# Mutating a minibinder against RNA polymerase subunit sigma-24

The target is RNA polymerase subunit sigma-24 from Verrucomicrobiota: MDSPDTETLFVAELTKAQTKMRIYLAKLLANSPSTDDVLQECNKVLWVKRDDWDPETIFLKWAYRVCFFQVKAYFRNQSREKLVFNDELLEIMGREEPDLATPKEREVAMNQCLQKLDVHERSLLLERYQGELSVDQIAKREGIPANTLSQKFLRLRHQLLICIQSNLQTI

The starting design is a 69-residue minibinder: MMTEKELRKIRKKARKESKKTGKSPVEVASELAEKAGYEEAAEYFKRAAEEGLTDLPLVALMVMLDYVP

In silico complex, binder last:
């Protein structure tokens, strides 16, 4: 049974959540121009399902679950052509709550996780993202096809993100 | 949408401009990202600068992981 106070609380929570939802969606959608369209779909779903929200729970956590579901639906409709992220990486990124850690805390976790990588793999990752060499130049030096190197970078990125998330949960 | 190339350009320009002005390279990266329209990345660089982080290559790696496809 809906009351005016319950609906008012829902609208207030939804309004407060908009910026954080947009940031979360932008991360999962790799800053796609569709981010605002997906945000509006999320808002429609949340409104339709507003009676399913348990006020005893944190609104933003429920909203993030709706957002994640909508992103998965978005990529399913697009995924037959090309994926920006593989499904496993997307699941890891979706579990990371944007508000858990400061940049300083993330720097500490990043350094710890970089040290856990094999020395050669760490060097490759740093060259990929911080260095001057192109992907083609690195692949040629390593004696492997560029596509093989690209798959290695996806695996290393995934490993790093999992490690960072794990370390932030123990700090 | 920010690309790996754009982020690399921001990092290089921020380092160069930081040497000329004495400003934190992370703060300069925030200004450059904002000017280029990358609001979420610019906000992350700004927060990092406010917390005293100065290792621009490392902060940029964190931005890469979160904001670059």
């Amino acid at each position: 049974m809906d009351s005016p106070d319950t609906e008012t609380l829902f609208v207030a929570e939804l309004t407060k959540a908009q910026t954080k939802m947009r940031i979360y969606l932008a991360k999962l959608l790799a800053n796609s121009p569709s981010t605002d369209d997906v945000l509006q779909e999320c808002n429609k779903v949340l409104w339709v399902k507003r009676d399913d929200w348990d006020p005893e729970t944190i609104f933003l956590k429920w909203a993030y679950r709706v957002c994640f579901f909508q992103v998965k639906a978005y990529f399913r409709n697009q995924s037959r052509e090309k994926l920006v992220f593989n499904d496993e990486l997307l699941e890891i990124m979706g579990r990371e709550e944007p508000d858990l850690a400061t940049p300083k805390e993330r720097e500490v976790a990043m350094n710890q996780c970089l040290q856990k990588l094999d020395v050669h793999e760490r060097s490759l990752l740093l060259e990929r993202y911080q260095g001057e060499l192109s992907v083609d130049q690195i692949a040629k030096r390593e004696g492997i096809p560029a596509n093989t190197l690209s798959q290695k970078f996806l695996r290393l990125r995934h490993q790093l993100l999992i490690c960072i998330q794990s370390n932030l949960q123990t700090i | 949408m920010m690309t790996e190339k754009e982020l690399r350009k921001i990092r290089k320009k921020a380092r160069k401009e930081s040497k000329k002005t004495g400003k934190s390279p992370v703060e300069v990266a925030s200004e450059l990202a904002e000017k280029a329209g990358y609001e979420e990345a610019a906000e992350y660089f700004k927060r990092a600068a406010e917390e005293g982080l100065t290792d621009l290559p490392l902060v940029a790696l964190m931005v890469m992981l979160d904001y670059v496809p």

The site combines charged and nonpolar surfaces. Binder helix 1 lies along target residues Arg128 to Glu132, helix 3 covers target Pro103 and Arg106, and helix 4 crosses target Met110, Tyr129, Arg157, Leu160 and Leu161. Residues numbered above 69 always belong to the target, and lower numbers belong to the binder unless stated otherwise.

Every structure and outcome here is a computational prediction, with no experiment behind it. Each step is built on and compared with the current lead, initially the starting design.

## Step 1: R8F

R8F is predicted to be harmless. In helix 1, Arg8 hydrogen-bonds to the backbone of target Arg128, whereas phenylalanine rests against Arg128 and Tyr129. Glu4 gains a salt bridge to Arg157, but the Lys12–Glu132 bridge and contacts with Gln130 disappear. Gains and losses may cancel, and the starting design remains the current lead.

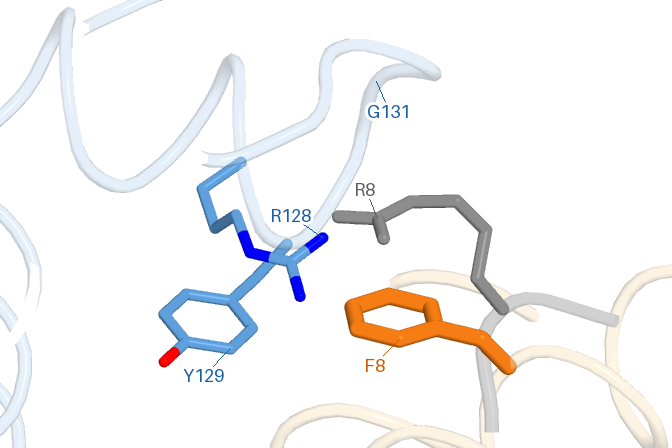
R8F beside target Arg128, Tyr129 and Gly131, with the old side chain gray, the new one orange and target residues blue. Throughout, dashed lines are the polar contacts of just the one model drawn; the text goes by what most predictions agree on, which may be fewer bonds.

## Step 2: E4Q/L65R/P69A

E4Q/L65R/P69A is predicted to impair binding severely. The mutant cannot be placed reliably, so only the old contacts offer clues. Glu4 in helix 1 pairs with target Arg128, and terminal Pro69 grazes Arg157. Leu65 in helix 4 nestles among Met110, Arg157, Leu160 and Leu161. Putting a positive charge in that largely nonpolar spot is a plausible cause, though it is not isolated here.

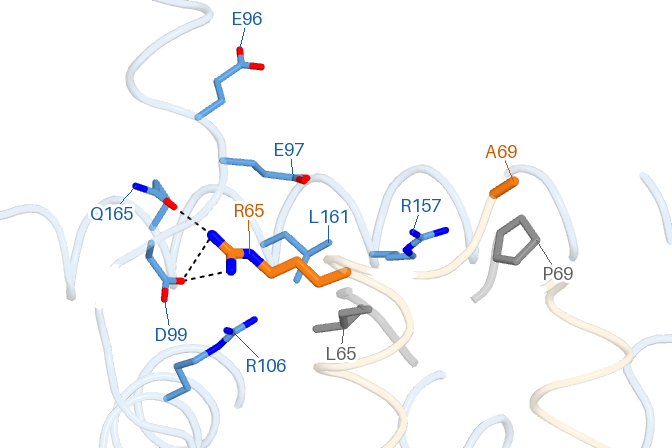
L65R and P69A, with target residues including Arg106, Arg157 and Leu161.

## Step 3: L53S/V68L/P69E

With L53S/V68L/P69E, predicted binding is reduced. Leu53, in the loop before helix 4, covers target Pro103 and Lys104; serine trades that coverage for a hydrogen bond to Glu107. At the C-terminus, Leu68 lacks the backbone hydrogen bond from Val68 to Arg157, while Glu69, like proline, only brushes that arginine. Tyr44 also loses its hydrogen bond to Arg106. Lost nonpolar coverage may contribute, and the mutations are discarded.

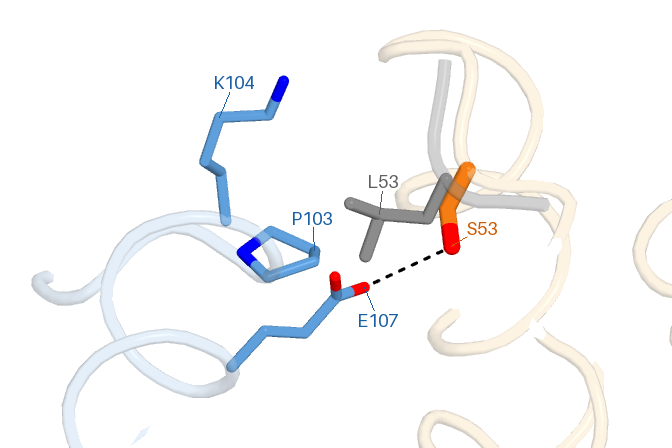
L53S near target Pro103, Lys104 and Glu107.

## Step 4: A48Y/D55R/M62H

A48Y/D55R/M62H is expected to reduce affinity sharply. Tyr48 in helix 3 keeps alanine's contact with target Pro103 and adds a hydrogen bond to Arg106. Replacing loop residue Asp55 removes a negative charge near Glu107, but arginine finds no lasting partner. His62 in helix 4 retains Arg106 and Met110 while losing Glu107. Meanwhile, Tyr44 leaves Pro103 and Glu51 loses its bond to Lys104, suggesting that the larger residue at 48 may disturb its neighbors.

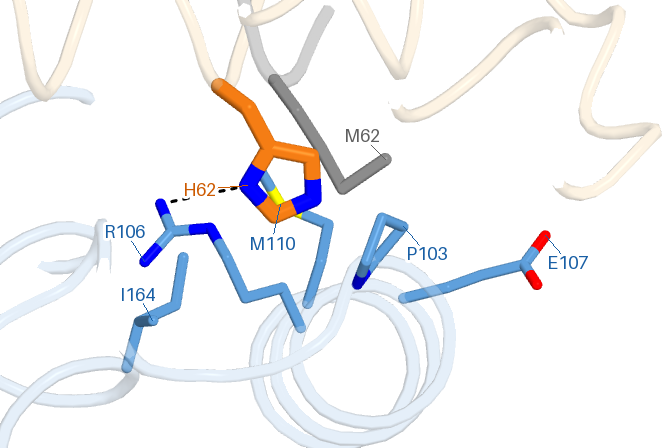
M62H among target Pro103, Arg106, Glu107 and Met110.

## Step 5: E51Q

E51Q leaves predicted binding essentially unchanged. This helix 3 residue gives up contact with target Pro103 but still hydrogen-bonds to the Lys104 backbone. A neutral amide can evidently serve that role, so the charge seems dispensable. The current lead keeps Glu51.

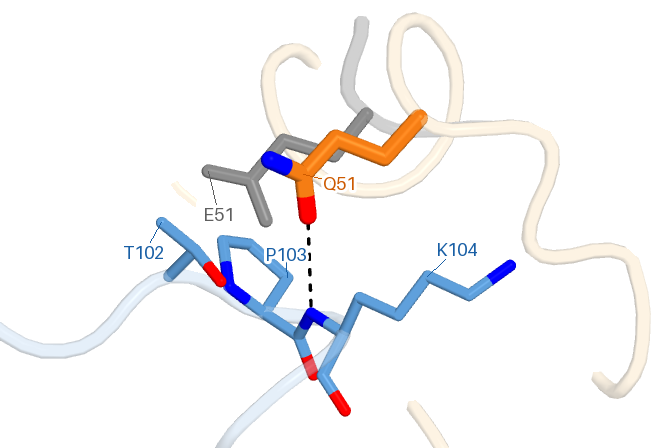
E51Q alongside target Thr102, Pro103 and Lys104.

## Step 6: R11M/Y44M/L53E

R11M/Y44M/L53E is predicted to be very harmful. No dependable binding geometry emerges. In the current lead, Arg11 in helix 1 bonds to the backbone of target Tyr129 and Gln130, Tyr44 in helix 3 engages Pro103 and Arg106, and loop residue Leu53 covers Pro103 and Lys104. Altering both Tyr44 and Leu53 could undo the packing around Pro103, but the individual effects cannot be separated.

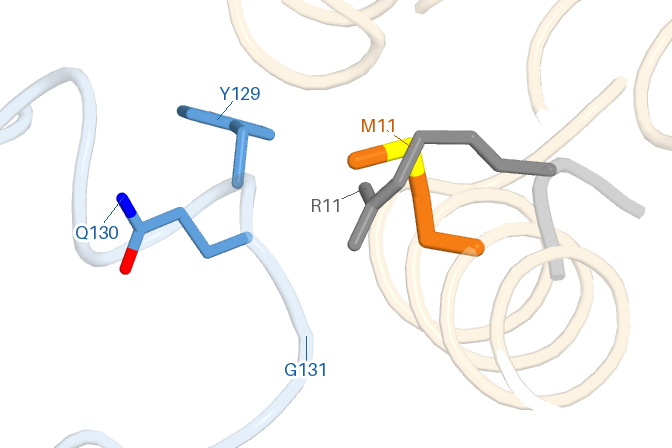
R11M next to target Tyr129, Gln130 and Gly131.

## Step 7: E4D/E40R/A48V

For E4D/E40R/A48V, predicted binding is greatly reduced. Asp4 preserves the helix 1 salt bridge to target Arg128. In helix 3, Arg40 leans against target Ile23, which glutamate scarcely reaches, and Val48 still meets Pro103. However, Tyr44 loses its hold on both Pro103 and Arg106. As in step 4, enlarging Ala48 coincides with disruption at Tyr44, which hints at crowding without proving it.

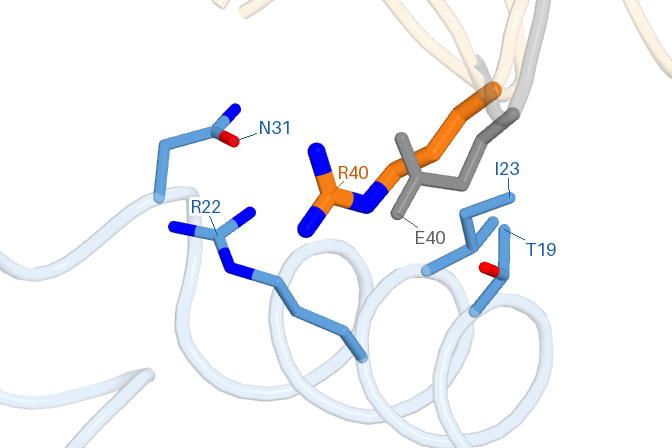
E40R near target Thr19, Arg22, Ile23 and Asn31.

## Step 8: M62K

M62K is predicted to have little effect on binding. Like methionine, lysine in helix 4 lies against target Arg106 and Met110, although it loses Glu107. It forms a salt bridge with Glu96 but places a positive charge near Arg106, whose polar bonds to Tyr44 and Asp66 vanish. Leu61 gains contact with Leu125. Attraction and repulsion may roughly balance, and the mutation is not retained.

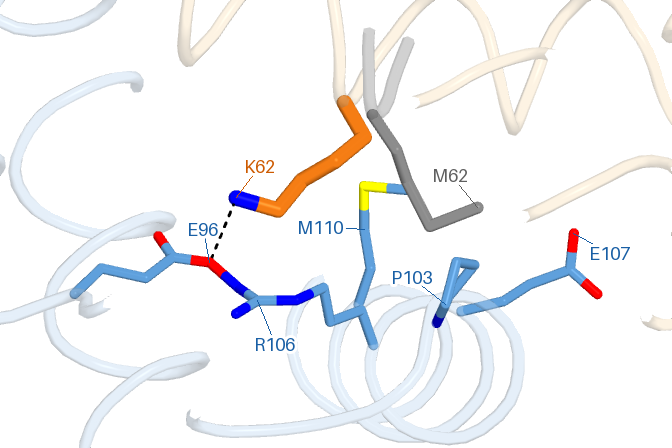
M62K with target Glu96, Arg106, Glu107 and Met110.

## Step 9: R8K/E51Q/M64Q

R8K/E51Q/M64Q is predicted to be harmless. Lys8 in helix 1 loses arginine's backbone bond to target Arg128 and sits near its like charge. Gln51 keeps the bond to Lys104, as before. In helix 4, Gln64 maintains methionine's contact with Tyr129 and bonds to Arg157 through its backbone. These positions appear tolerant, but the current lead stands.

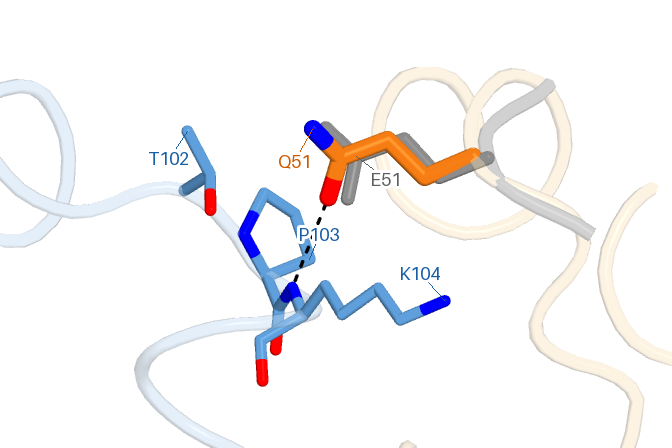
E51Q in the triple mutant, beside target Thr102, Pro103 and Lys104.

## Step 10: M1D/L61F/M64F

After M1D/L61F/M64F, predicted binding is about the same. N-terminal Met1 skims target Asn31, and aspartate makes no persistent contact. In helix 4, Phe61 extends leucine's contacts with Met110 and Tyr129 to Leu125, Gln130 and Leu160, while Phe64 adds Arg157 to Tyr129. Pro57 loses its backbone bond to Gln130. The site accommodates aromatic rings, but the broader contact brings no net gain, and the set is dropped.

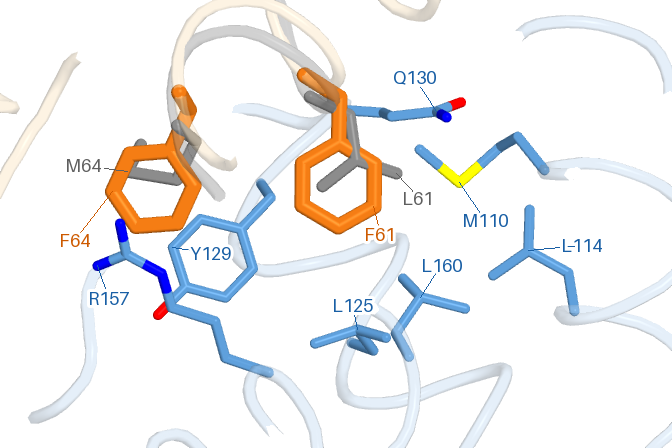
L61F and M64F among target Met110, Leu125, Tyr129, Gln130, Arg157 and Leu160.

## Step 11: M62Q

M62Q is predicted to improve binding. Glutamine keeps this helix 4 position against target Arg106 and Met110 while giving up Glu107. Leu61 gains Leu125, and Tyr44 loses its hydrogen bond to Arg106. Those changes also accompany M62K, so they cannot alone explain the benefit. A polar but uncharged side chain may suit the border between Arg106 and Met110, avoiding the repulsion lysine meets. This mutant becomes the current lead.

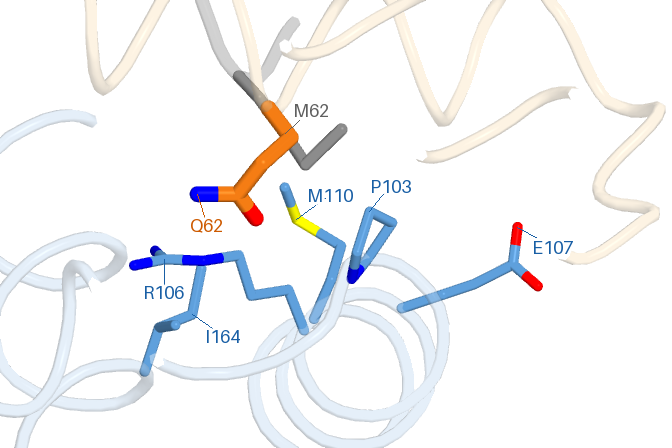
M62Q beside target Pro103, Arg106, Glu107 and Met110.

## Step 12: R8F/R47Q/M64A

R8F/R47Q/M64A is expected to enhance affinity. Phe8 lies against target Arg128 and Glu132, replacing an arginine that bonds to the Arg128 backbone but sits near its positive charge. Gln47 in helix 3 keeps Pro103 and loses a bond to the Ala101 backbone. Ala64 in helix 4 still touches Tyr129, without the backbone bond to Arg157 that Met64 makes in the current lead.

Helix 1 also changes partners: Arg11 shifts from Gln130 toward Tyr129 and Gly131, and Arg15 pairs with Glu132. Relieved repulsion and a better seated helix may help, but R8F alone makes no difference in the starting design, and no single mutation can be credited. All three join M62Q in the current lead.

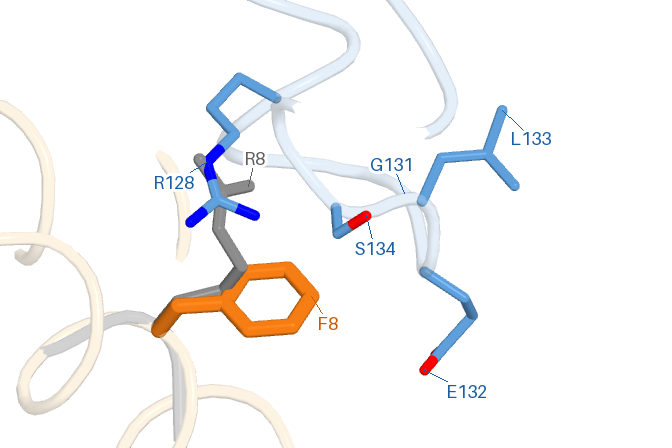
R8F near target Arg128, Gly131 and Glu132, with the old binder laid onto the new pose.

## Step 13: A60V

A60V is predicted to be neutral for binding. Valine in helix 4 presses against target Tyr129, which alanine hardly reaches. Phe8 and Glu4 also gain contact with that tyrosine, while Arg11 and Pro57 stop packing against it. Contact seems merely redistributed around the ring, so Ala60 stays.

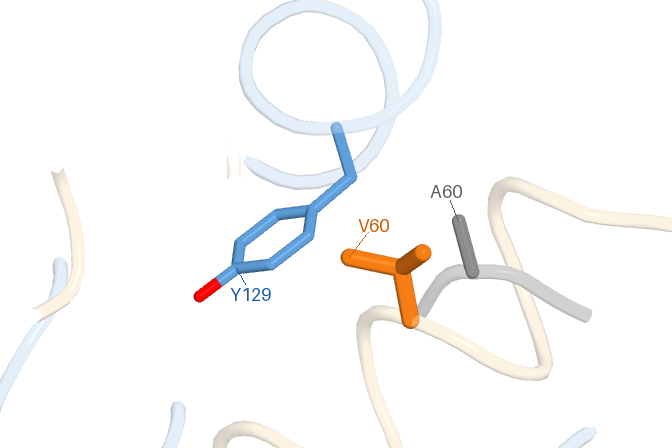
A60V against target Tyr129.

## Step 14: V28I/P57T/A60V

Predicted binding is essentially unchanged by V28I/P57T/A60V. Position 28 in helix 2 has no consistent target contact with either side chain. In helix 4, Thr57 preserves proline's contacts with target Tyr129 and Gln130, and Val60 again meets Tyr129. Glu4 gains bonds to Tyr129 and Arg157, perhaps offsetting the loss of the Arg11–Gly131 and Arg15–Glu132 links. The current lead is kept.

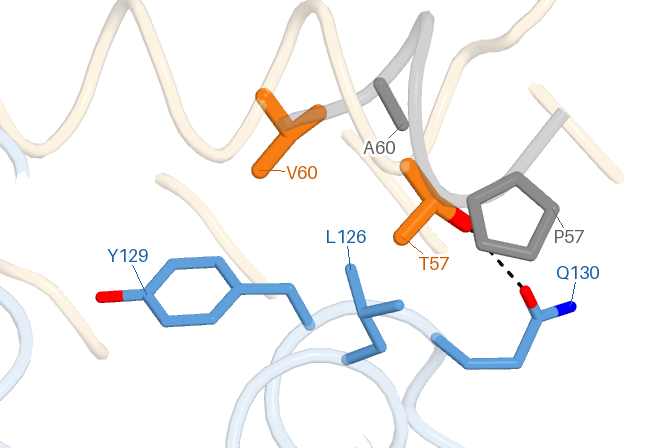
P57T and A60V near target Leu126, Tyr129 and Gln130.

## Step 15: P57T/L58K/D66L

P57T/L58K/D66L, all in helix 4, is predicted to be harmless. Thr57 adds target Leu126 to proline's contacts. Lys58 keeps leucine's contact with Glu107, reaches Met110 and hydrogen-bonds to Asn111. Leu66 settles against Arg106, which aspartate only skirts in the current lead. Helix 1 again gains bonds at Glu4 and loses them at Arg11 and Arg15. The extra contacts yield no overall advantage, and none of these mutations is adopted.

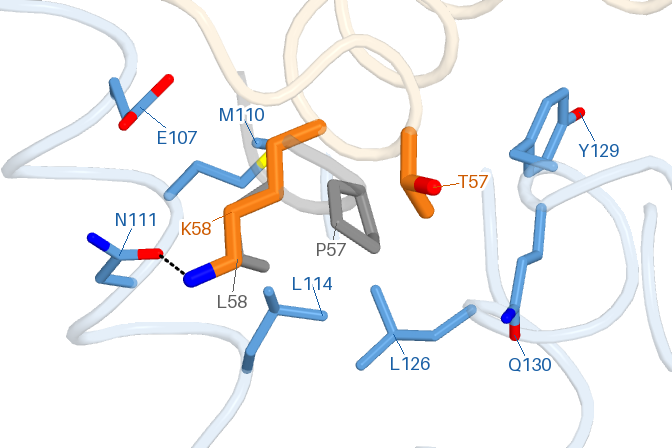
L58K and P57T with target Glu107, Met110, Asn111, Leu126, Tyr129 and Gln130.

## Step 16: P57T

P57T alone is expected to leave affinity much as it is. Threonine touches target Leu126 as well as Tyr129 and Gln130. Glu4 gains contacts, while the Phe8–Arg128, Arg15–Glu132 and Leu65–Met110 contacts lapse. Proline's ring therefore seems unnecessary near the start of helix 4, though nothing favors replacing it.

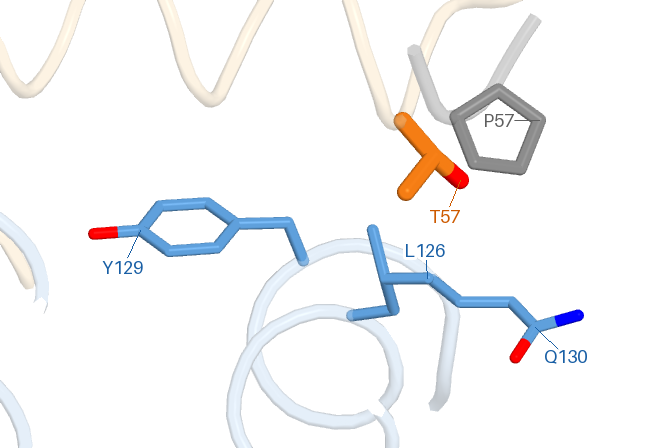
P57T beside target Leu126, Tyr129 and Gln130.

## Step 17: L65E

L65E is predicted to impair binding severely. Glutamate in helix 4 retains target Arg157 but loses leucine's contacts with Met110, Leu160 and Leu161, and a new backbone bond to target Lys27 does not compensate. Leu61 also parts from Leu125. A carboxylate is costly to remove from water and a poor partner for nonpolar side chains. This single mutation, consistent with L65R in step 2, suggests that the patch disfavors charge. Leu65 stays.

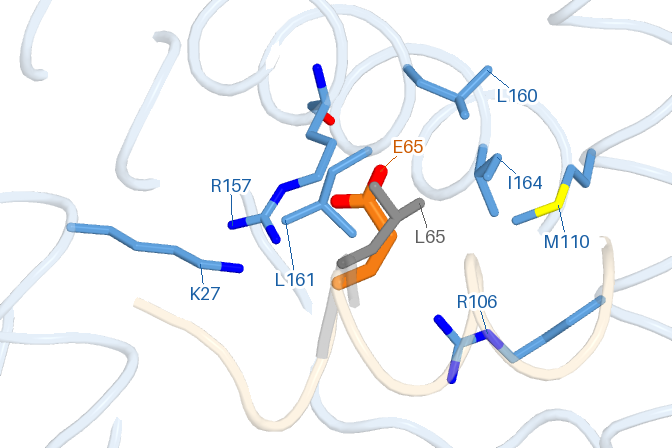
L65E among target Lys27, Met110, Arg157, Leu160 and Leu161.

## Step 18: R11M

With R11M, predicted binding is little changed. Arg11 in helix 1 lies against target Tyr129 and bonds to the Tyr129 and Gly131 backbones, whereas methionine makes only glancing contact. The salt bridges of Glu4 and Arg15 also disappear, while Phe8 gains Tyr129. These exposed polar links may contribute little, which points tentatively to Y44M or L53E as the problem in step 6, although the background differs. The current lead keeps Arg11.

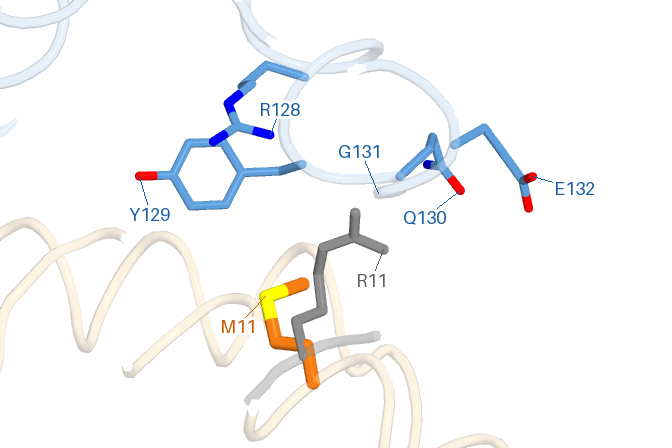
R11M alongside target Arg128, Tyr129, Gly131 and Glu132.

## Step 19: Q47K/D55P/Q62T

Q47K/D55P/Q62T is expected to reduce affinity greatly. Lys47 in helix 3 still meets target Pro103. Loop residue Asp55 has only marginal contact with Glu107, and proline has no steady partner. Thr62 in helix 4 keeps Arg106 but no longer reaches Met110. The shorter, branched side chain may fit poorly, or proline may distort the loop; the contacts do not settle which. The set is rejected.

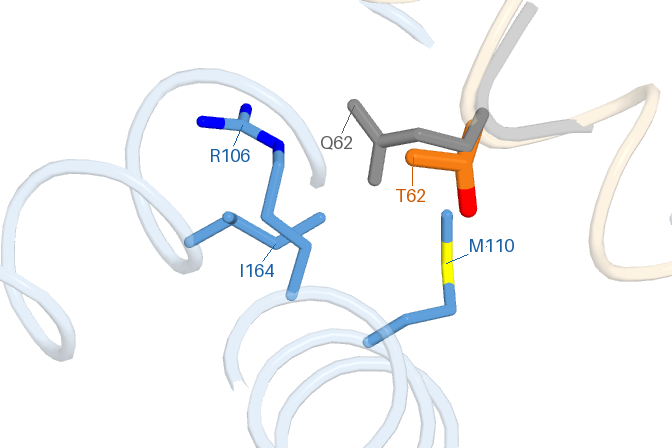
Q62T near target Arg106, Met110 and Ile164.

## The final design

The best design is the one from step 12, carrying R8F/R47Q/M62Q/M64A: MMTEKELFKIRKKARKESKKTGKSPVEVASELAEKAGYEEAAEYFKQAAEEGLTDLPLVALQVALDYVP

It is predicted to bind far better than the starting design, and its interface is modelled with confidence.

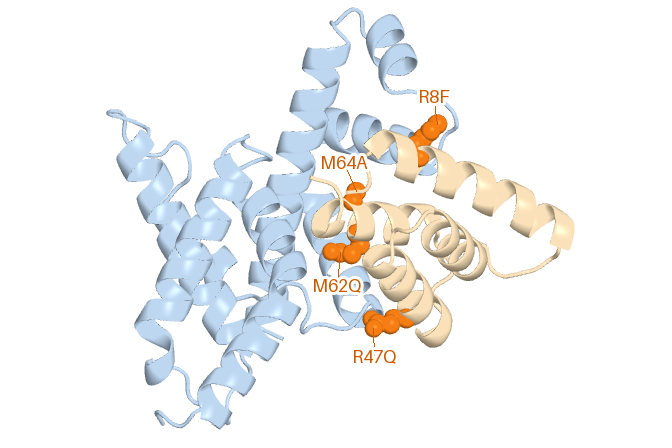
The whole final complex, with the target pale blue, the binder pale orange and side chains that differ from the start as orange spheres.

## What this target wants from a binder

The predictions favor a nonpolar center on binder helix 4. Leu65 covers target Met110, Leu160 and Leu161, and both designs with a charge there fare very poorly. Leu61 spans Met110, Leu125 and Tyr129, where phenylalanine also appears acceptable. At position 62, glutamine is preferred to methionine or lysine and provides the only improvement traced to a single mutation.

Around target Pro103, the predictions favor keeping aromatic Tyr44, small Ala48 and nonpolar Leu53. Every design that alters one of them does worse, although always with other mutations present. Tyr44's packing seems more important than its hydrogen bond, and position 51 accepts either glutamate or glutamine.

The region from target Arg128 to Glu132 is more permissive. Phe8 is favored in combination with Gln47 and Ala64, while positions 11, 57, 60 and 64 tolerate substitution. Extra bulk or polar bonds there do not reliably improve predicted binding. The main things to avoid are charge at position 65 and, less certainly, enlarging position 48 or stripping the nonpolar cover from Pro103.